# Designing a minibinder for Pneumocystis EFG1

The target is the rRNA-processing protein EFG1 from Pneumocystis.

Target sequence: MVQKNVRFIKKKKKETNKRHERPSFENPEIRGTSCLKKKIRDLERLVRRGSIPPDAQLDVERELQSLYFDFKTAKELKKKHALQEKYKMVKFFGMKEKKKAIRYLKQAQKQLMEANDEDEKKRLQNIIHQRQVDLNYIIEFPCLKKYISLYKPPSENSSTEQERIMIWKDIEKKMELRKNIN

Starting binder: MDLEGMSIEELLEIIENVGGDPEIIDEYAELVEEFIADEAEDPGEDGEEFTAEMRRMMRRFIRIAMSQ

Predicted structure:
């Protein structure tokens, strides 16, 4: 008796997979974590009230365990997919800032090629070094930390700005070490 | 819902109201706001392409959040 109701709830996939309007999602009530949570709460309420016949108690418990598993699985999958999209956004922003860093480096290199004065050449060589560190900062920024943009307006949070400077200097140091090993 | 015609700002409002992990959504939204500020300051030659790609990524995020 309860088993038939449980199977009806589970068997909605074909009808919800194909709505009259065609652009509808496959049974969003079954696939959504809120829909699963509502079904769990409804069935738990029936159990608490003692509304389940004795000959159906095992089937109801099996359905609850299946719903708990489905809910946990759907919640973890949703979180995993959202996290993957966040990482793609981080990579996109890094690629955008990488192109900006390359543009600035090329501009400084062009200015050095056109310079005639020795003091100007030294100044430009220092700028080129800074632009090279900027580029490596973007490429090698620590993946476990929230990215701190080089080109955004200054943060009101001074601890964030101090962290940016520290990471930048760590990258500069790593670049100096790689030059010495070569 | 017609996401294709929406601006970055309209898509951001939707992202902030889809269900899901608030830490992930907040971090994603901060990156979008940073992009908006950066593009207002220095769009460069590729600004239109970056804006179009940003909108594509935001639409994908919304579709995934609503389908799960």
């Amino acid at each position: 008796m309860v088993q038939k109701n449980v199977r009806f709830i589970k068997k909605k996939k074909k009808e919800t997979n194909k709505r009259h309007e065609r652009p509808s999602f496959e049974n969003p009530e079954i696939r959504g974590t809120s829909c699963l949570k509502k079904k769990i709460r409804d069935l738990e309420r029936l159990v608490r009230r003692g509304s389940i016949p004795p000959d159906a108690q095992l089937d109801v418990e099996r359905e609850l365990q299946s719903l708990y598993f489905d809910f946990k699985t759907a919640k973890e999958l949703k979180k995993k997919h959202a996290l993957q999209e966040k990482y793609k956004m981080v990579k996109f922003f890094g690629m955008k800032e990488k192109k900006k860093a390359i543009r600035y480096l090329k501009q400084a290199q062009k200015q050095l090629m056109e310079a005639n004065d020795e003091d100007e050449k030294k100044r430009l060589q220092n700028i080129i070094h800074q632009r090279q560190v900027d580029l490596n900062y973007i490429i090698e920024f620590p993946c476990l930390k929230k990215y701190i943009s080089l080109y955004k307006p200054p943060s009101e949070n001074s601890s964030t700005e101090q962290e940016r400077i520290m990471i930048w200097k760590d990258i500069e140091k790593k670049m100096e070490l790689r030059k010495n090993i070569n | 819902m017609d996401l294709e015609g929406m601006s970055i700002e309209e898509l951001l409002e939707i992202i902030e109201n889809v269900g899901g992990d608030p830490e992930i959504i907040d971090e994603y939204a901060e990156l979008v706001e940073e992009f908006i500020a950066d593009e207002a300051e220095d769009p460069g030659e590729d600004g239109e392409e970056f804006t179009a790609e940003m909108r594509r990524m935001m639409r994908r995020f919304i579709r995934i959040a609503m389908s799960q």

Every structure here is predicted, and every binding outcome is computed from those structures rather than measured.

## Around the target's M89 and F92

Does M54F undermine what the starting binder already does well? M54, in binder helix 3, rests against the target's M89 and F92.

Prediction: Yes, severely. The mutant has no reliable bound arrangement, perhaps because a rigid ring cannot fit where flexible methionine does. The starting binder remains the running best.

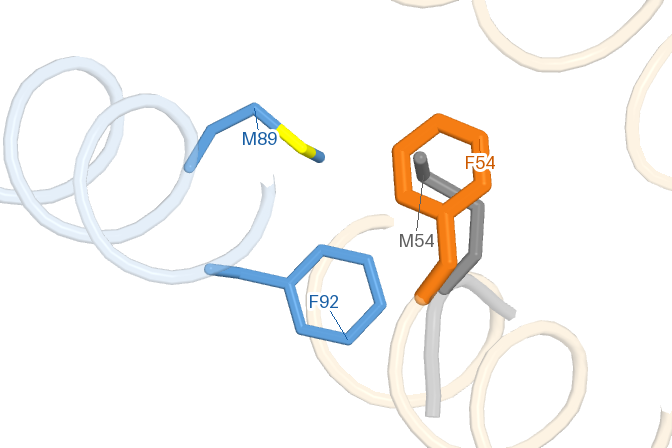
M54F overlaid on the earlier pose beside target M89 and F92, with the old side chain gray, the new one orange and target residues blue. Dashes in these pictures mark polar contacts in a single prediction; only those that persist from model to model count as bonds in the text.

M54G+S67Q: keep or toss? Binder M54 again gives up its contact with target M89 and F92, while S67, in the binder's tail, has no lasting partner.

Prediction: Toss; binding worsens sharply. No convincing complex emerges. Glycine removes a greasy side chain and tends to loosen helices. Together with M54F, this suggests a site particular about size and shape, though S67Q may contribute.

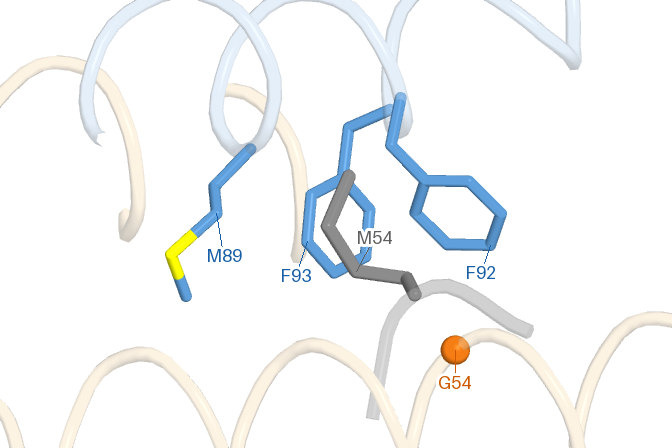
M54G with target M89, F92 and F93.

Weaker or stronger: the binder with Y28N+F50Y? Y28, in helix 2, lies against target E85, K86 and M89. F50, in helix 3, leans on target F92 and K96.

Prediction: Much weaker. The binder's placement becomes uncertain. Asparagine offers little of tyrosine's broad surface, and the hydroxyl added at 50 may fit poorly, but the effects cannot be separated.

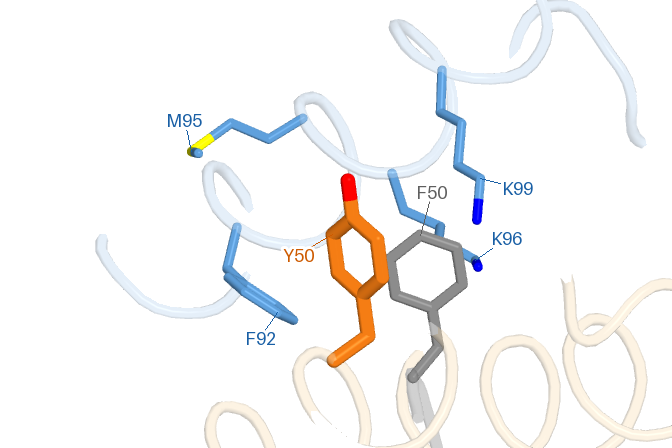
F50Y with target F92, M95, K96 and K99.

## Along binder helix 2

Is Y28W+E41D worth making? Binder Y28 spans target E85, K86 and M89, while E41, at the end of helix 2, only grazes target Y151.

Prediction: Probably not; binding falls steeply. The binder shifts, W28 retains only target M89, and D41 has no stable partner. Binder L31 gains target F93, but E34 loses it, I24 leaves target L83, and the salt bridge from binder D21 to target K79 breaks. The larger ring may displace the helix, although E41D could share the blame.

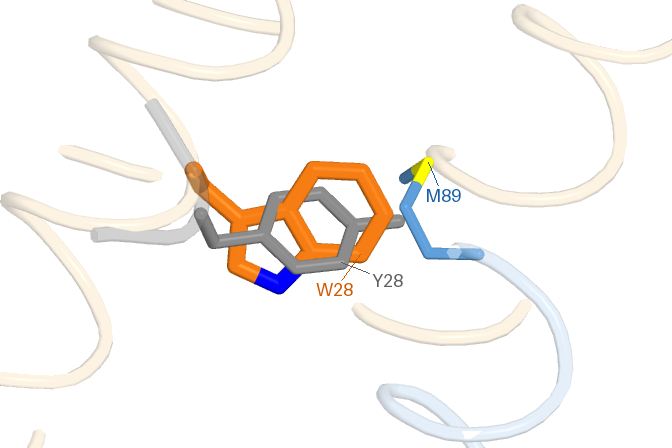
Y28W beside target M89, with the old binder overlaid on the new pose.

Does F35D undermine the running best? F35, in helix 2, sits against target F92 and K96.

Prediction: Yes, badly. No dependable pose remains. Aspartate might seem a natural partner for lysine, but it probably cannot replace a ring that covers both a phenylalanine and the lysine's hydrocarbon stem.

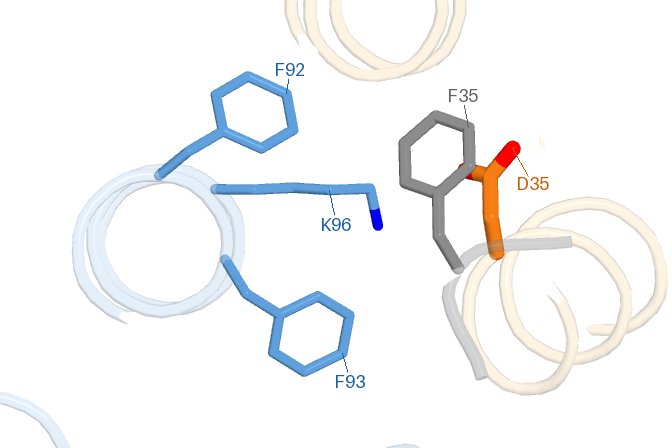
F35D overlaid on the earlier pose near target F92, F93 and K96.

I24W: keep or toss? I24, early in helix 2, nestles among target K79, A82 and L83.

Prediction: Toss; binding is far poorer. W24 touches only target A82, and binder D21 loses its salt bridge to target K79. Tryptophan is hydrophobic too, but is likely too bulky to settle where compact isoleucine does.

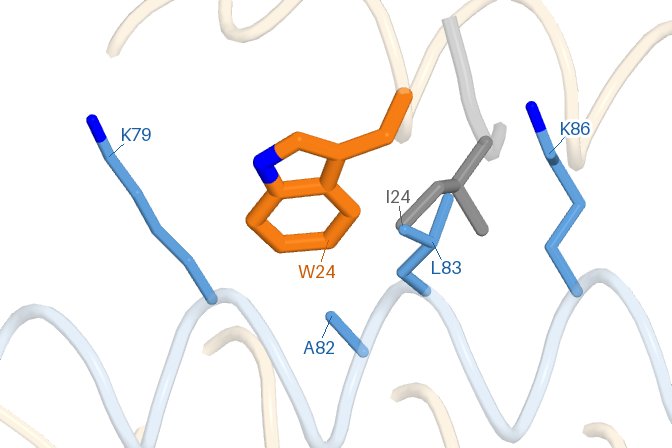
I24W with target K79, A82, L83 and K86.

## The binder's acidic stretch

Weaker or stronger: the binder with D46Y? D46, in the loop between helices 2 and 3, makes only glancing contact with target K99.

Prediction: Far weaker. The mutant cannot be placed with confidence, which so light a contact hardly explains. The acid may help through longer-range attraction to nearby target lysines, or by shaping the loop.

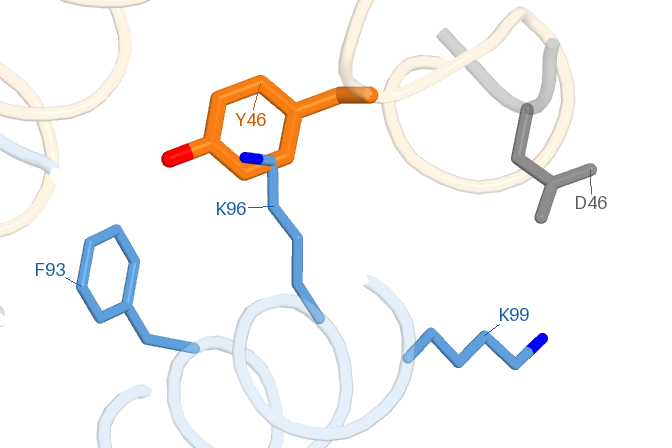
D46Y overlaid on the earlier pose near target F93, K96 and K99.

Would V32T+E39R be worth it? Both sit in helix 2, where V32 brushes target M89 and E39 lies against target K96 and forms a salt bridge with it.

Prediction: Probably not; a large drop in binding is expected. No trustworthy pose is found. Arginine puts a positive charge beside the target's lysine, so repulsion is a plausible cause, though the more polar threonine may also matter.

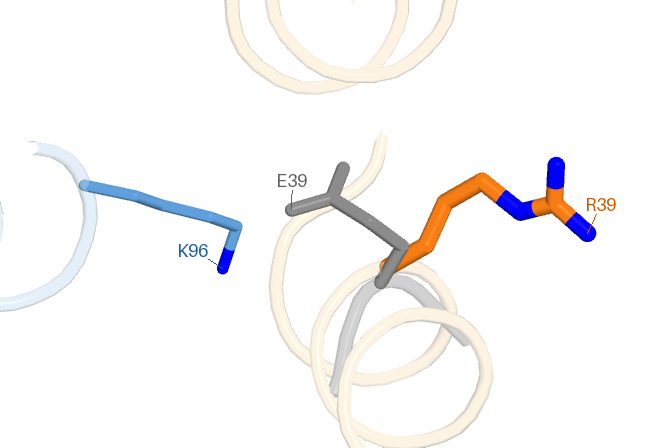
E39R overlaid on the earlier pose beside target K96.

Does E41A undermine the running best? Binder E41 only just reaches target Y151.

Prediction: Yes, by a wide margin. The binding arrangement becomes uncertain, and the contacts do not explain why. Losing negative charge near a basic target may play a part, but the mutant containing E41D keeps that charge and also fares poorly.

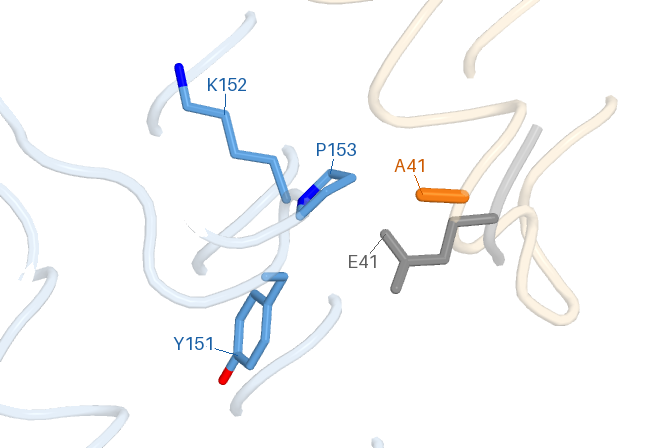
E41A with target Y151, K152 and P153.

## Beside the target's K78 to V90

L31I: keep or toss? L31, midway along helix 2, presses on target M89 and V90.

Prediction: Toss; binding declines greatly. I31 keeps the same partners, and binder E34 loses touch with target F93. That small change does not account for the drop. Isoleucine branches closer to the backbone, which may subtly disturb the helix or its fit.

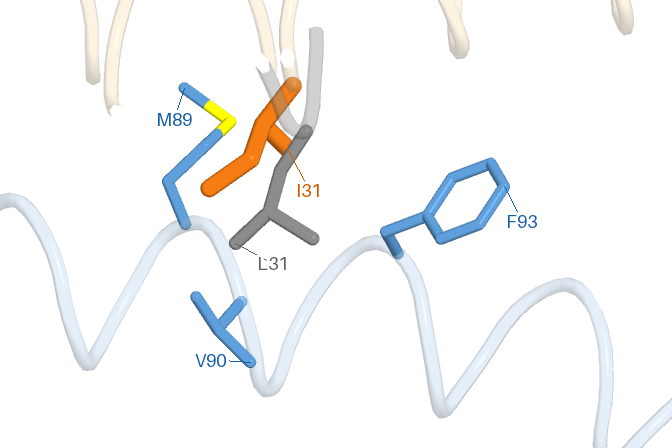
L31I with target M89, V90 and F93.

Weaker or stronger: the binder with A65L? A65, at the end of helix 3, has only a faint contact with target K78.

Prediction: Stronger. L65 makes a backbone hydrogen bond with target K78, and neighbouring binder I64 gains target A82, while binder Y28 loses target E85. Since the new bond involves backbone, leucine may help indirectly, by seating the helix end closer to the target. A65L is carried forward in the new running best.

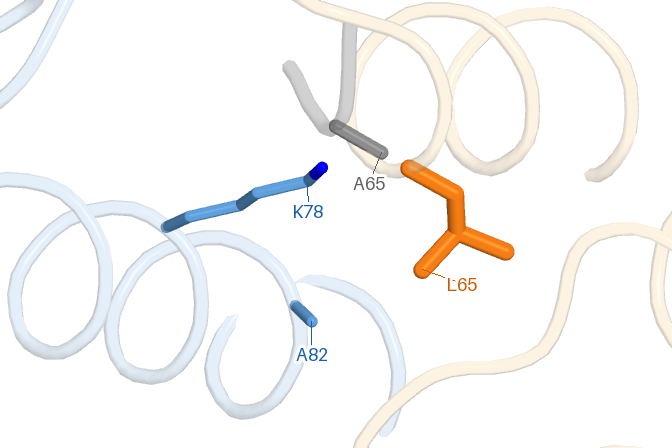
A65L with target K78 and A82.

Is there anything to gain from I24R+E30R? In helix 2 of the running best, I24 contacts target K79, A82, L83 and K86, and E30 forms a salt bridge with target K146.

Prediction: Probably not; binding falls. R24 merely skims target A82, R30 has no regular partner, and the binder shifts. Binder F50 picks up target M95, but E27 and Y28 lose their packing against target K86, and D21 its bridge to target K79. Arginines near these lysines are probably repelled, and position 24 again loses its compact side chain. Neither substitution can be singled out.

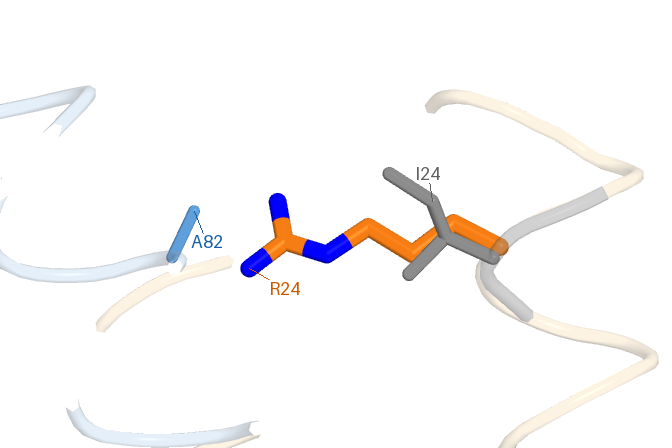
I24R beside target A82, with the old binder overlaid on the new pose.

## From the target's M89 to K99

Does F35M undermine what the running best does well? Binder F35 rests on target F92 and K96.

Prediction: No, it keeps pace. M35 trades target K96 for M89 and F93 while holding F92. Elsewhere, binder E27 loses packing with target K86, and M54 with target F92. Unlike aspartate, methionine stays hydrophobic, and the gains and losses seem to cancel. The running best keeps F35.

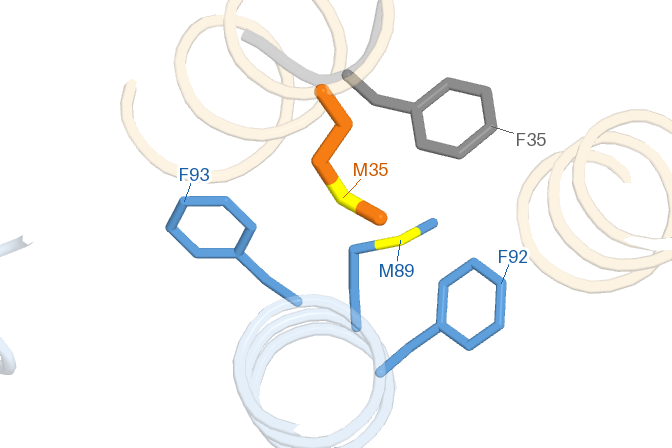
F35M among target M89, F92 and F93, with the old binder overlaid on the new pose.

E34L+F50E: keep or toss? E34, in helix 2, touches target F93 and forms a salt bridge with target K152. F50, in helix 3, now contacts target F92, K96 and K99.

Prediction: Keep; binding improves. L34 gives up the salt bridge but still lies against target F93 and K152. E50 stays against target F92 and K96 and forms salt bridges with K96 and K99. Packing on target K96 also passes from binder E39 to D38. Leucine plausibly suits the aromatic neighbour, and glutamate offers the lysines a charge that phenylalanine and tyrosine lack, but neither earns the credit alone. Both join A65L in the running best.

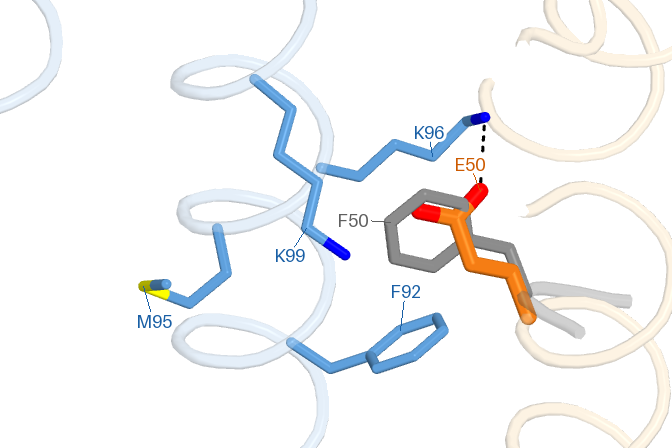
F50E with target F92, M95, K96 and K99.

Weaker or stronger: F35M, now alongside L34 and E50? Binder F35 still sits against target F92 and K96.

Prediction: Much weaker. No credible pose is found, although the same substitution is neutral before E34L+F50E. With the ring at binder position 50 gone, F35 may be needed to cover target F92. A substitution tolerated in one background need not be tolerated in another.

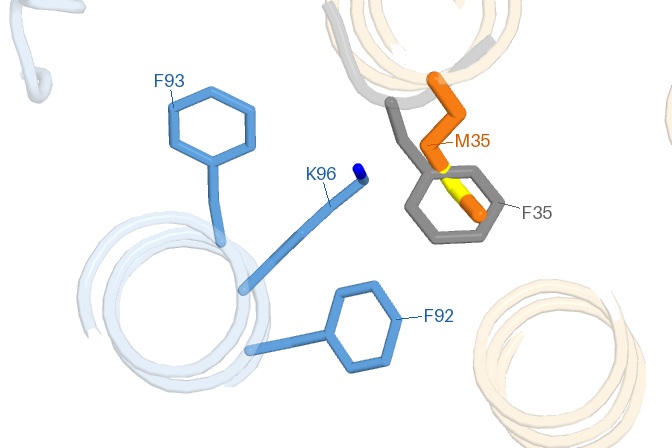
F35M with target F92, F93 and K96.

Would Y28F+V32A pay off? In helix 2, Y28 lies against target K86 and M89, while V32 has no consistent target contact.

Prediction: Probably not; binding drops heavily. The complex has no well-defined arrangement, and the contacts offer no clear cause. The tyrosine hydroxyl may matter, or valine may support the binder's own fold. The running best stands.

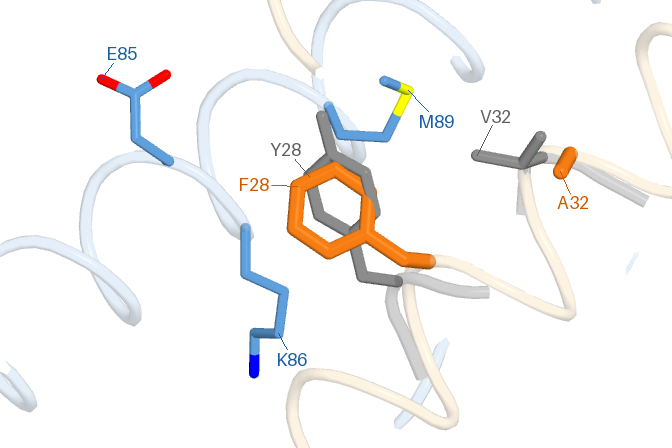
Y28F+V32A overlaid on the earlier pose near target E85, K86 and M89.

## The whole interface

The best design overall carries E34L+F50E+A65L. It is predicted to bind better than the starting binder, with a confidently modelled interface.

Final binder: MDLEGMSIEELLEIIENVGGDPEIIDEYAELVELFIADEAEDPGEDGEEETAEMRRMMRRFIRILMSQ

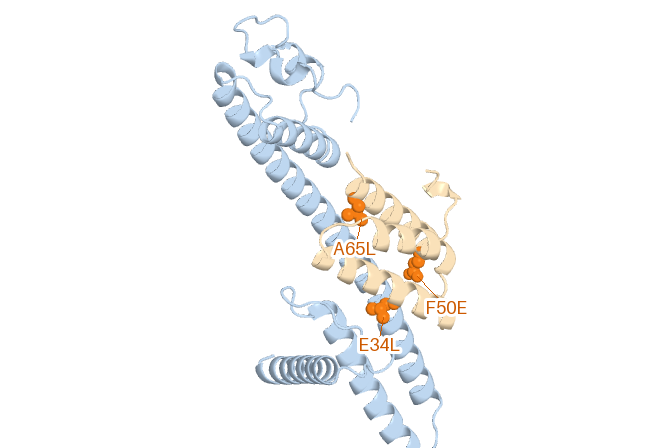
The final complex, with the target pale blue, the binder pale orange and side chains that differ from the start as orange spheres.

What does this target want from a binder?

The predictions favor a closely fitted hydrophobic centre over target M89, V90, F92 and F93. The binder supplies leucine at 31, phenylalanine at 35 and methionine at 54, supported by L34 and M57. Farther along, they favor compact isoleucine at binder position 24 near target A82 and L83, and leucine at 65 near target K78, with F61 and I64 alongside. Binder Y28 is best retained, though it is only ever changed together with another residue.

Around that centre, the predictions favor acids facing the target's basic side chains. Binder D21 pairs with target K79, E27 with K86, E30 with K146 and D42 with R103, while binder D38, E39, D46 and E50 serve target K96, K99 and K100. Leucine at 34 and glutamate at 50 are supported as a pair.

They argue against larger rings at binder positions 24, 28 and 54, an acid at 35, and arginines facing the target's lysines. Even mild changes such as L31I, or the loss of lightly engaged acids such as E41 and D46, can carry a large predicted cost.